The binder, a nanobody, covered a mixed surface on a septum formation family protein from Demequina. Strands bearing aromatic and other nonpolar side chains formed the middle of the site, with acidic loops and an acidic helix around them. All structures and binding changes described here were computed, not measured in the lab.

Target sequence: MRARILAPIALLGFVTTSLTGCSTIQGILEGPVLQDFEVGQCLDTDGVVSGDATQTGTIPVVDCTEAHDAEVYYVSETTDTEFDEDALYDEVKQACDDEFEDYVGVAYVDSSIYISTMFPTQDSWDVDDRQLVCLLTVDEDVTQSFAGSGL

Starting binder, numbered sequentially rather than by an antibody scheme: QVQLQESGGGLVQAGESLRLSCAASGGKSKIQGMGWFRQAPGKEREFVASINRIFGSTYAMDFVKGRFTISRDNSKNTLYLQMNSLKPEDTAVYYCAAGPSLPFSSNLEYYEYWGQGTQVTVSS

The binder's CDR1 loop met target D46, D69, Y114 and D139, while CDR2 lay against target T45, V48 and I59. CDR3 ran along target S116 to T121 and reached the helix at D86 and Y89. Each step edited the current lead, the best design so far. Below, residues are the binder's unless marked as the target's.

## Step 1: T58S and Y110H

Predicted binding after T58S and Y110H was about on par with that of the starting design, which remained the current lead. Histidine gave up the tyrosine's hydrogen bond to target D86 and rested against target E85 and Y89. New hydrogen bonds from S101 and S106 may have compensated. Position 58 had no stable contact either way.

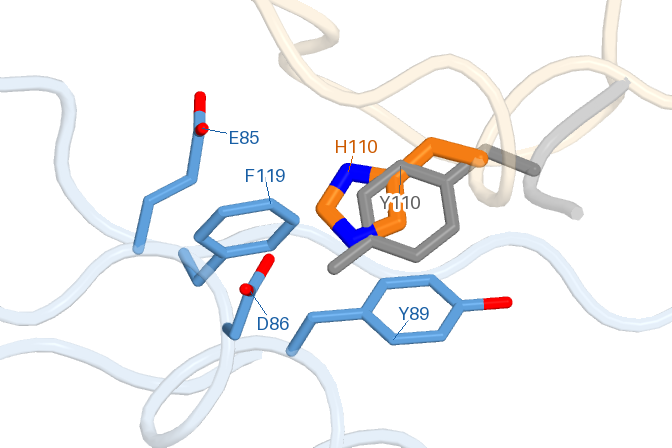
Y110H beside target E85, D86, Y89 and F119, with the old side chain gray, the new one orange and target residues blue. Each close-up shows one of several predicted models, with close polar atoms joined by dashes; some don't hold up in repeat predictions, and the text doesn't count them.

## Step 2: K28R, F55Y and S101L

With K28R, F55Y and S101L, the modelled complex seemed more loosely bound. Arginine kept the salt bridges to target D46 and D69 and added one to D141, but Y55 lost target S50 and G57. L101 only grazed the target, and its neighbours lost backbone hydrogen bonds to target S116 and T117, perhaps outweighing the extra charge pair.

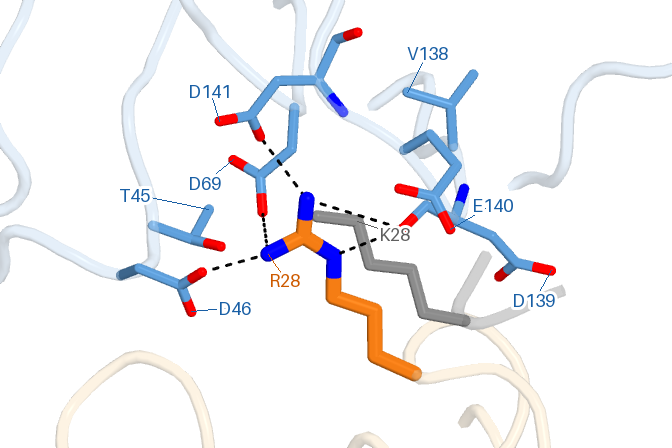
K28R among target D46, D69, D139 and D141.

## Step 3: S57T, S105L and Y110H

The design with S57T, S105L and Y110H was predicted to bind better and became the current lead. Where serine had only brushed the helix, L105 settled against target E85 and F119, plausibly burying more nonpolar surface. H110 lay on target D86 and Y89, S106 gained hydrogen bonds to target E85, and T57 made little contact. No edit's contribution was isolated.

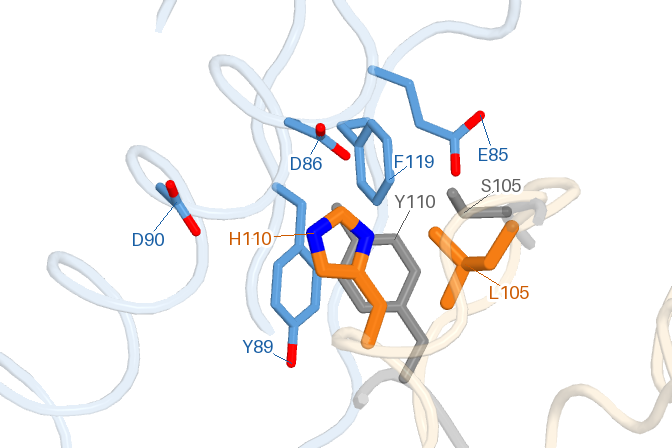
Y110H and S105L near target E85, D86, Y89 and F119.

## Step 4: Q32L, G56H and H110W

Computed binding after Q32L, G56H and H110W was far weaker. L32 met target S116, and H56 stayed peripheral. Tryptophan spread onto target E85 and F119 as the binder shifted, while L105 lost F119 and S106 lost its bonds to E85. The large ring may have displaced useful neighbours.

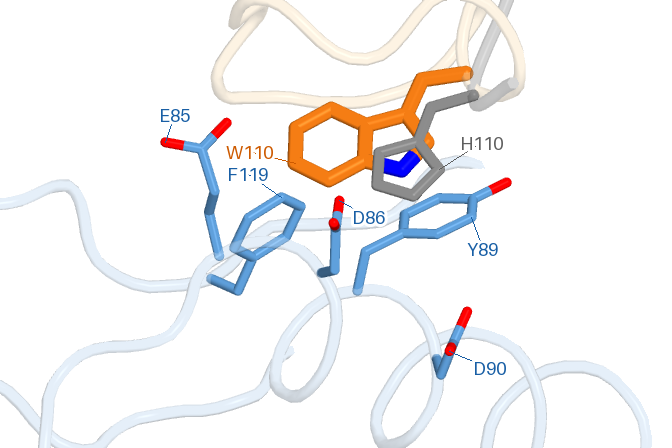
H110W against target E85, D86, Y89 and F119.

## Step 5: F55I and N107H

After F55I and N107H, predicted binding was far worse than that of the current lead. Isoleucine kept target I59 and M118 but lacked the phenyl ring's reach to V48 and T56. H107 preserved a hydrogen bond to target D86, yet the binder moved and L105 left target F119.

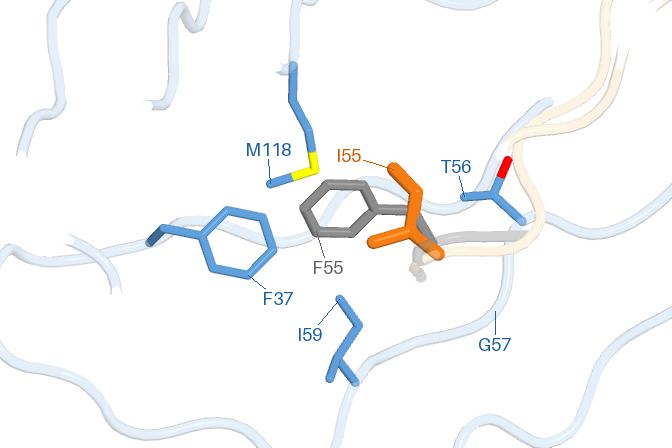
F55I near target G57, I59 and M118, with the old binder laid onto the new pose.

## Step 6: S29V and R53N

With S29V and R53N, the modelled complex seemed far looser, and the binder could not be placed reliably. Valine lacked the hydroxyl that had bonded to target D139, and asparagine lacked the charge that had paired with target D46. Either loss could have mattered.

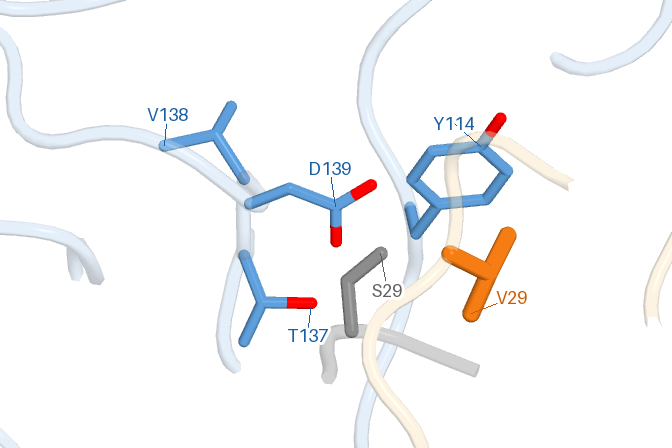
S29V near target Y114, T137 and D139, with the variant laid onto the earlier pose.

## Step 7: K28P, I54L and T57V

Relative to the current lead, the design with K28P, I54L and T57V was expected to bind far worse. Its position was too uncertain to read contacts. Proline could not have supplied lysine's salt bridges to target D46 and D69, and leucine may have fitted target T45 and I59 differently.

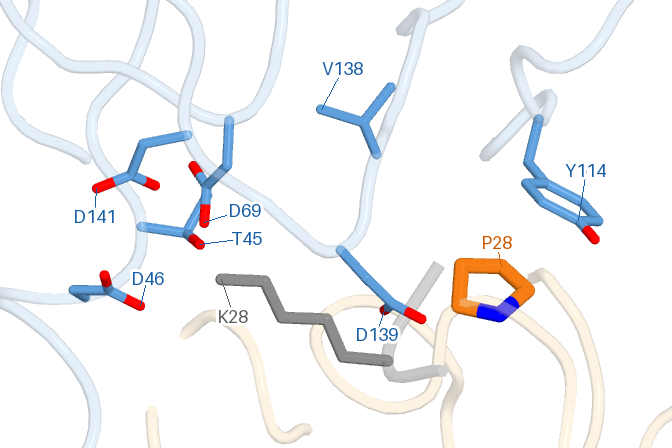
K28P beside target D46, D69 and D139.

## Step 8: Q32R, I54M and P103G

Predicted binding after Q32R, I54M and P103G was far weaker, again without a dependable placement. Previously, Q32 had skimmed the strands, I54 had touched target T45 and I59, and P103 had rested on target F119. Glycine may have loosened CDR3, but the cause remained unclear.

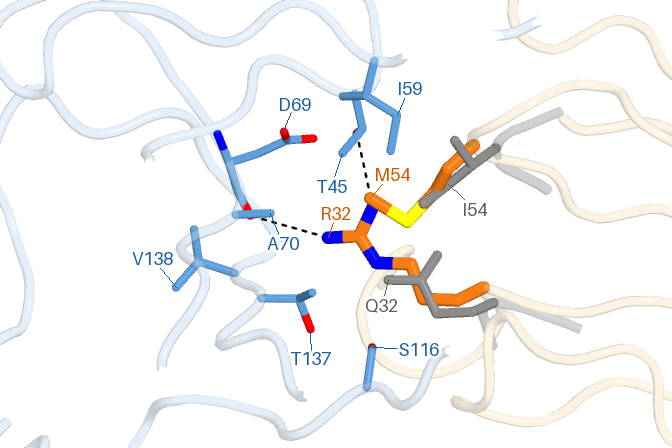
I54M and Q32R with target T45, I59, S116 and T137.

## Step 9: K30V, F55V and L102I

Computed binding after K30V, F55V and L102I fell far below that of the current lead. V30 and I102 retained their predecessors' contacts, but V55 lost target V48, T56 and M118, and the binder shifted. As in step 5, a smaller side chain seemed to cover this nonpolar patch poorly.

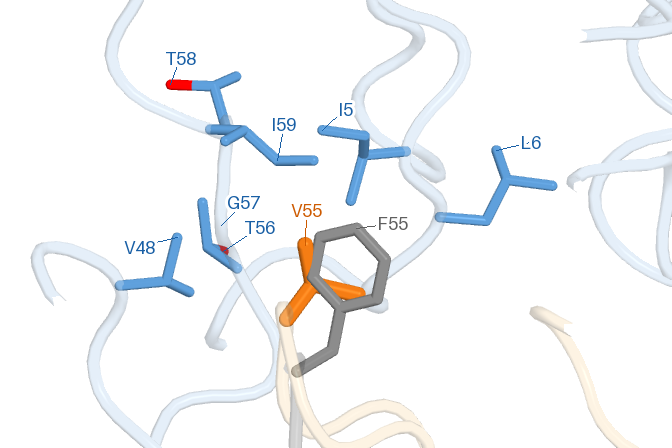
F55V beside target V48, T56, G57 and I59.

## Step 10: I54V and P103T

With I54V and P103T, the modelled complex seemed more tightly bound, and both edits were carried forward. Valine maintained contact with target T45 and I59. Threonine still lay against target F119 and also hydrogen bonded to its backbone. Unlike proline, threonine can donate hydrogen bonds, which may have suited this exposed stretch of backbone.

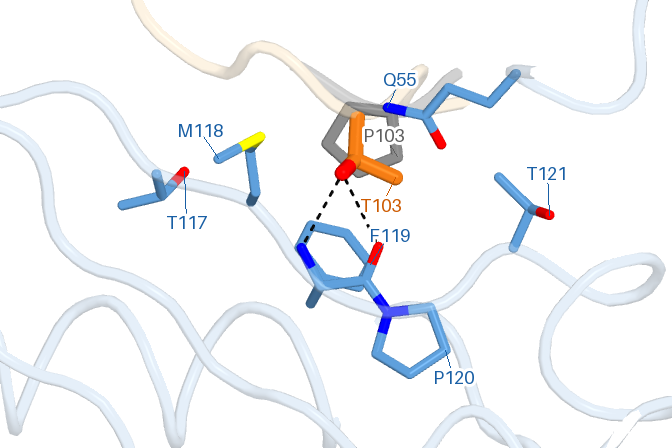
P103T alongside target M118, F119 and T121.

## Step 11: S29L and Q32L

The design with S29L and Q32L was predicted to bind worse than the current lead. L29 lost serine's side-chain hydrogen bonds to target T137, V138 and D139, and L32 found no lasting partner. In the shifted complex, K30 took over K28's salt bridges, apparently without making up the loss.

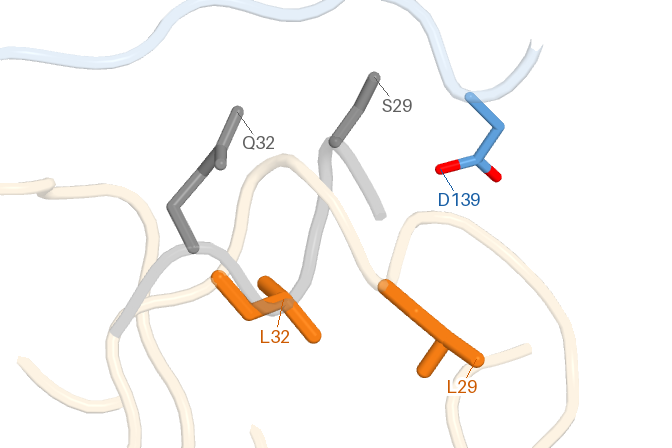
S29L and Q32L with target D139, the old binder laid onto the new pose.

## Step 12: R53W and P100T

Predicted binding after R53W and P100T was weaker. T100 added a backbone hydrogen bond to target T117, but tryptophan lost arginine's hydrogen bond to target T45 and salt bridge to D46. K28's salt bridges also disappeared, suggesting a cost to leaving these acids unpaired.

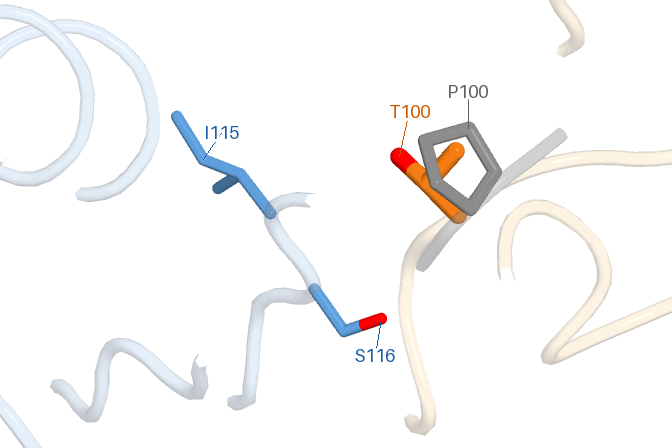
P100T next to target I115 and S116.

## Step 13: K28Y and S29L

After K28Y and S29L, computed binding was far worse than that of the current lead. Tyrosine formed no salt bridges and scarcely reached target D139, while leucine leaned on target V138 and D139 without hydrogen bonding. Uncharged bulk seemed a poor substitute for polar contacts here.

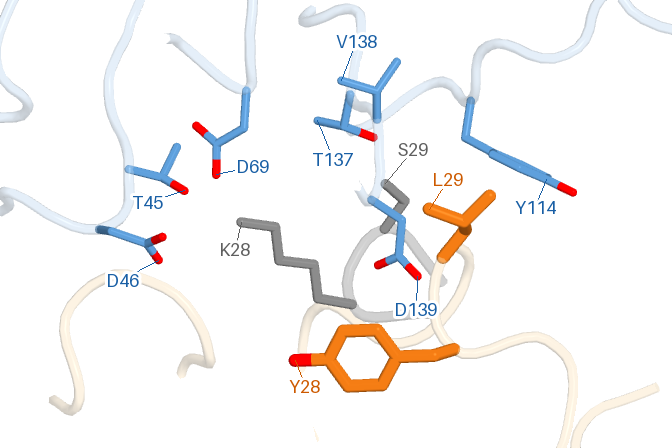
S29L and K28Y among target D46, D69, V138 and D139.

## Step 14: G56I and L102Q

With G56I and L102Q, the modelled complex seemed much more loosely bound. Leucine had lain on target S116 and M118, its backbone paired with T117. Glutamine lost all of this as the binder moved, consistent with the cost of putting a polar amide on a nonpolar surface. Position 56 stayed out of steady contact.

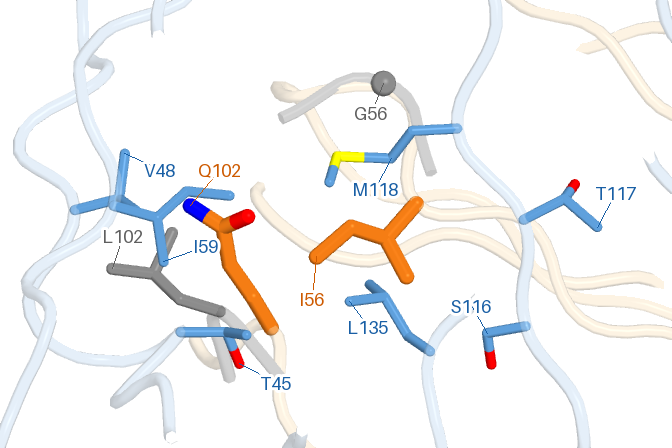
L102Q and G56I with target T45, S116, T117 and M118, the old binder laid onto the new pose.

## Step 15: K30L and T58S

The design with K30L and T58S was expected to bind better and became the current lead. Leucine rested on target Y114 just as lysine had, and position 58 still had no stable partner. The contacts did not explain the gain.

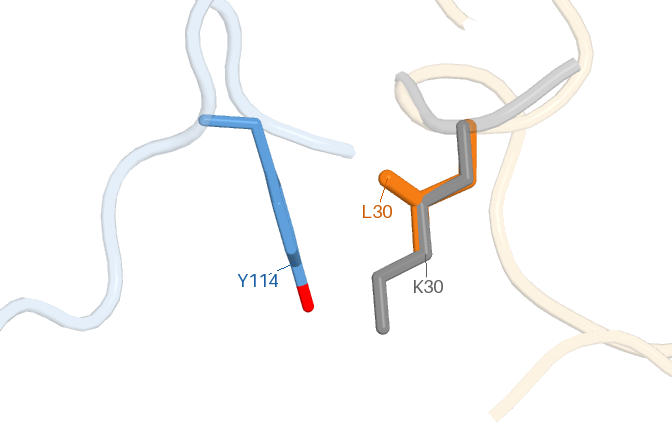
K30L against target Y114.

## Step 16: G99V and L102F

Predicted binding after G99V and L102F was stronger, and both edits were kept. As the binder shifted, F102 retained its backbone pairing with target T117 and contact with M118, and added target T45, I59, S116, L135 and T137. The ring plausibly filled space that leucine had left open, although V99, just touching target Y89, may also have contributed.

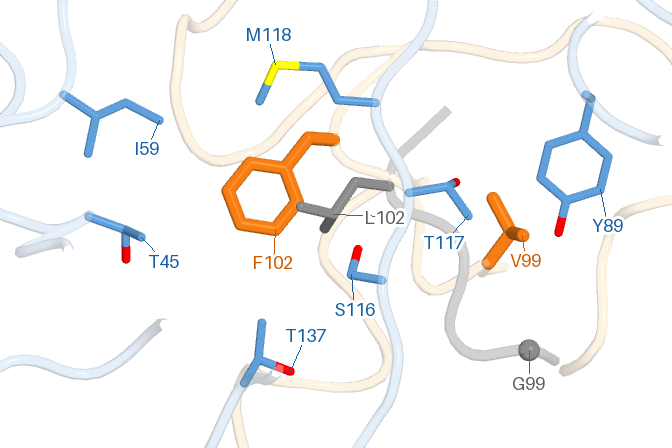
L102F and G99V with target T45, I59, Y89, M118 and T137.

## Step 17: G27N and L105R

Computed binding after G27N and L105R was far worse than that of the current lead. Despite its charge, arginine formed no salt bridge with the acidic helix and lost contact with target E85. N27 reached target Y114 and D139, but S29 lost hydrogen bonds to D139, so CDR1 may also have been disturbed.

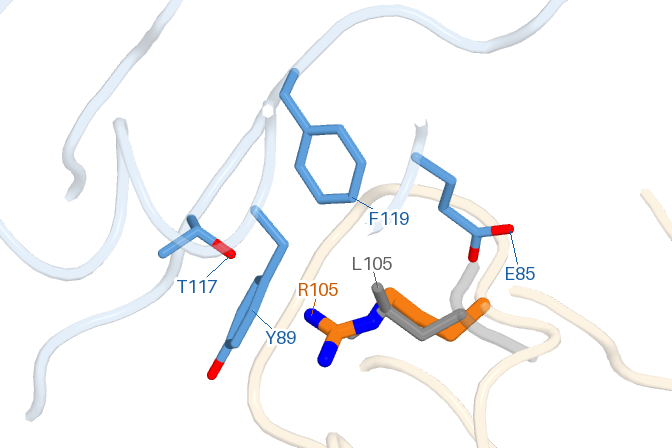
L105R near target E85, Y89 and F119.

## Step 18: F55G and F104I

With F55G and F104I, the modelled complex seemed far more loosely bound. Glycine gave up the ring's contacts with target V48, G57 and I59, and residue 104 moved from target T121 to Y89. The binder shifted and F102 also lost target I59, suggesting that the nonpolar contacts depended on one another.

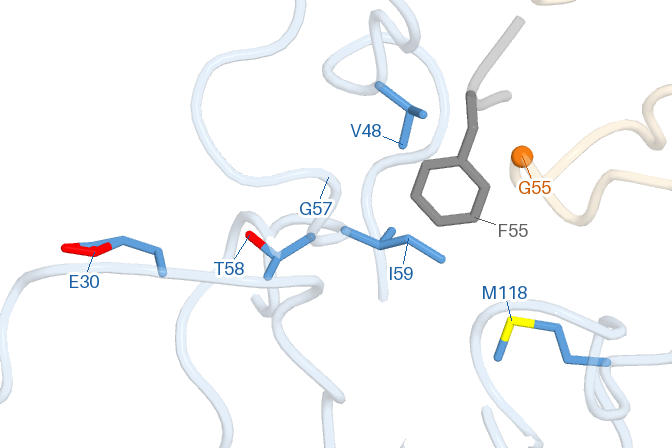
F55G beside target V48, G57 and I59.

## The resulting design

The best design came from step 16 and was predicted to bind far better than the start, with a confidently modelled interface. It carried K30L, I54V, S57T, T58S, G99V, L102F, P103T, S105L and Y110H.

Final sequence: QVQLQESGGGLVQAGESLRLSCAASGGKSLIQGMGWFRQAPGKEREFVASINRVFGTSYAMDFVKGRFTISRDNSKNTLYLQMNSLKPEDTAVYYCAAVPSFTFLSNLEHYEYWGQGTQVTVSS

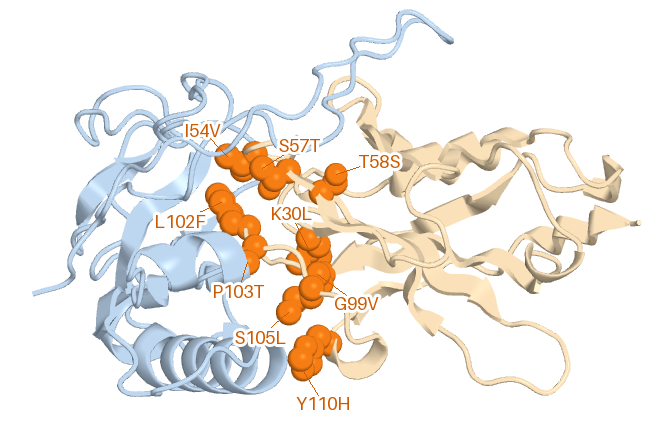
The whole final complex, with the target pale blue, the binder pale orange and side chains that differ from the start as orange spheres.

Because edits came in groups, preferences at single positions remained inferences. At the centre, the predictions favored nonpolar packing: phenylalanine at 55 over target V48 and I59, a compact valine at 54, and phenylalanine at 102 against target M118 and L135. Alongside, they favored hydrogen bonds from binder residues 100 to 103 to target S116, T117 and F119, with threonine at 103.

At the acidic loops, the predictions favored positive charges at 28 and 53 for target D46 and D69, and a small hydroxyl side chain at 29 for target D139, while leucine suited 30 on target Y114. At the helix, they favored leucine at 105, polar residues at 106 and 107 for target E85 and D86, and histidine at 110. The changes to avoid, judging by the designs predicted to bind worse, were shrinking 55, removing the charge at 28 or 53, making 29 nonpolar, putting polar or charged side chains at 102 or 105, and crowding 110 with tryptophan.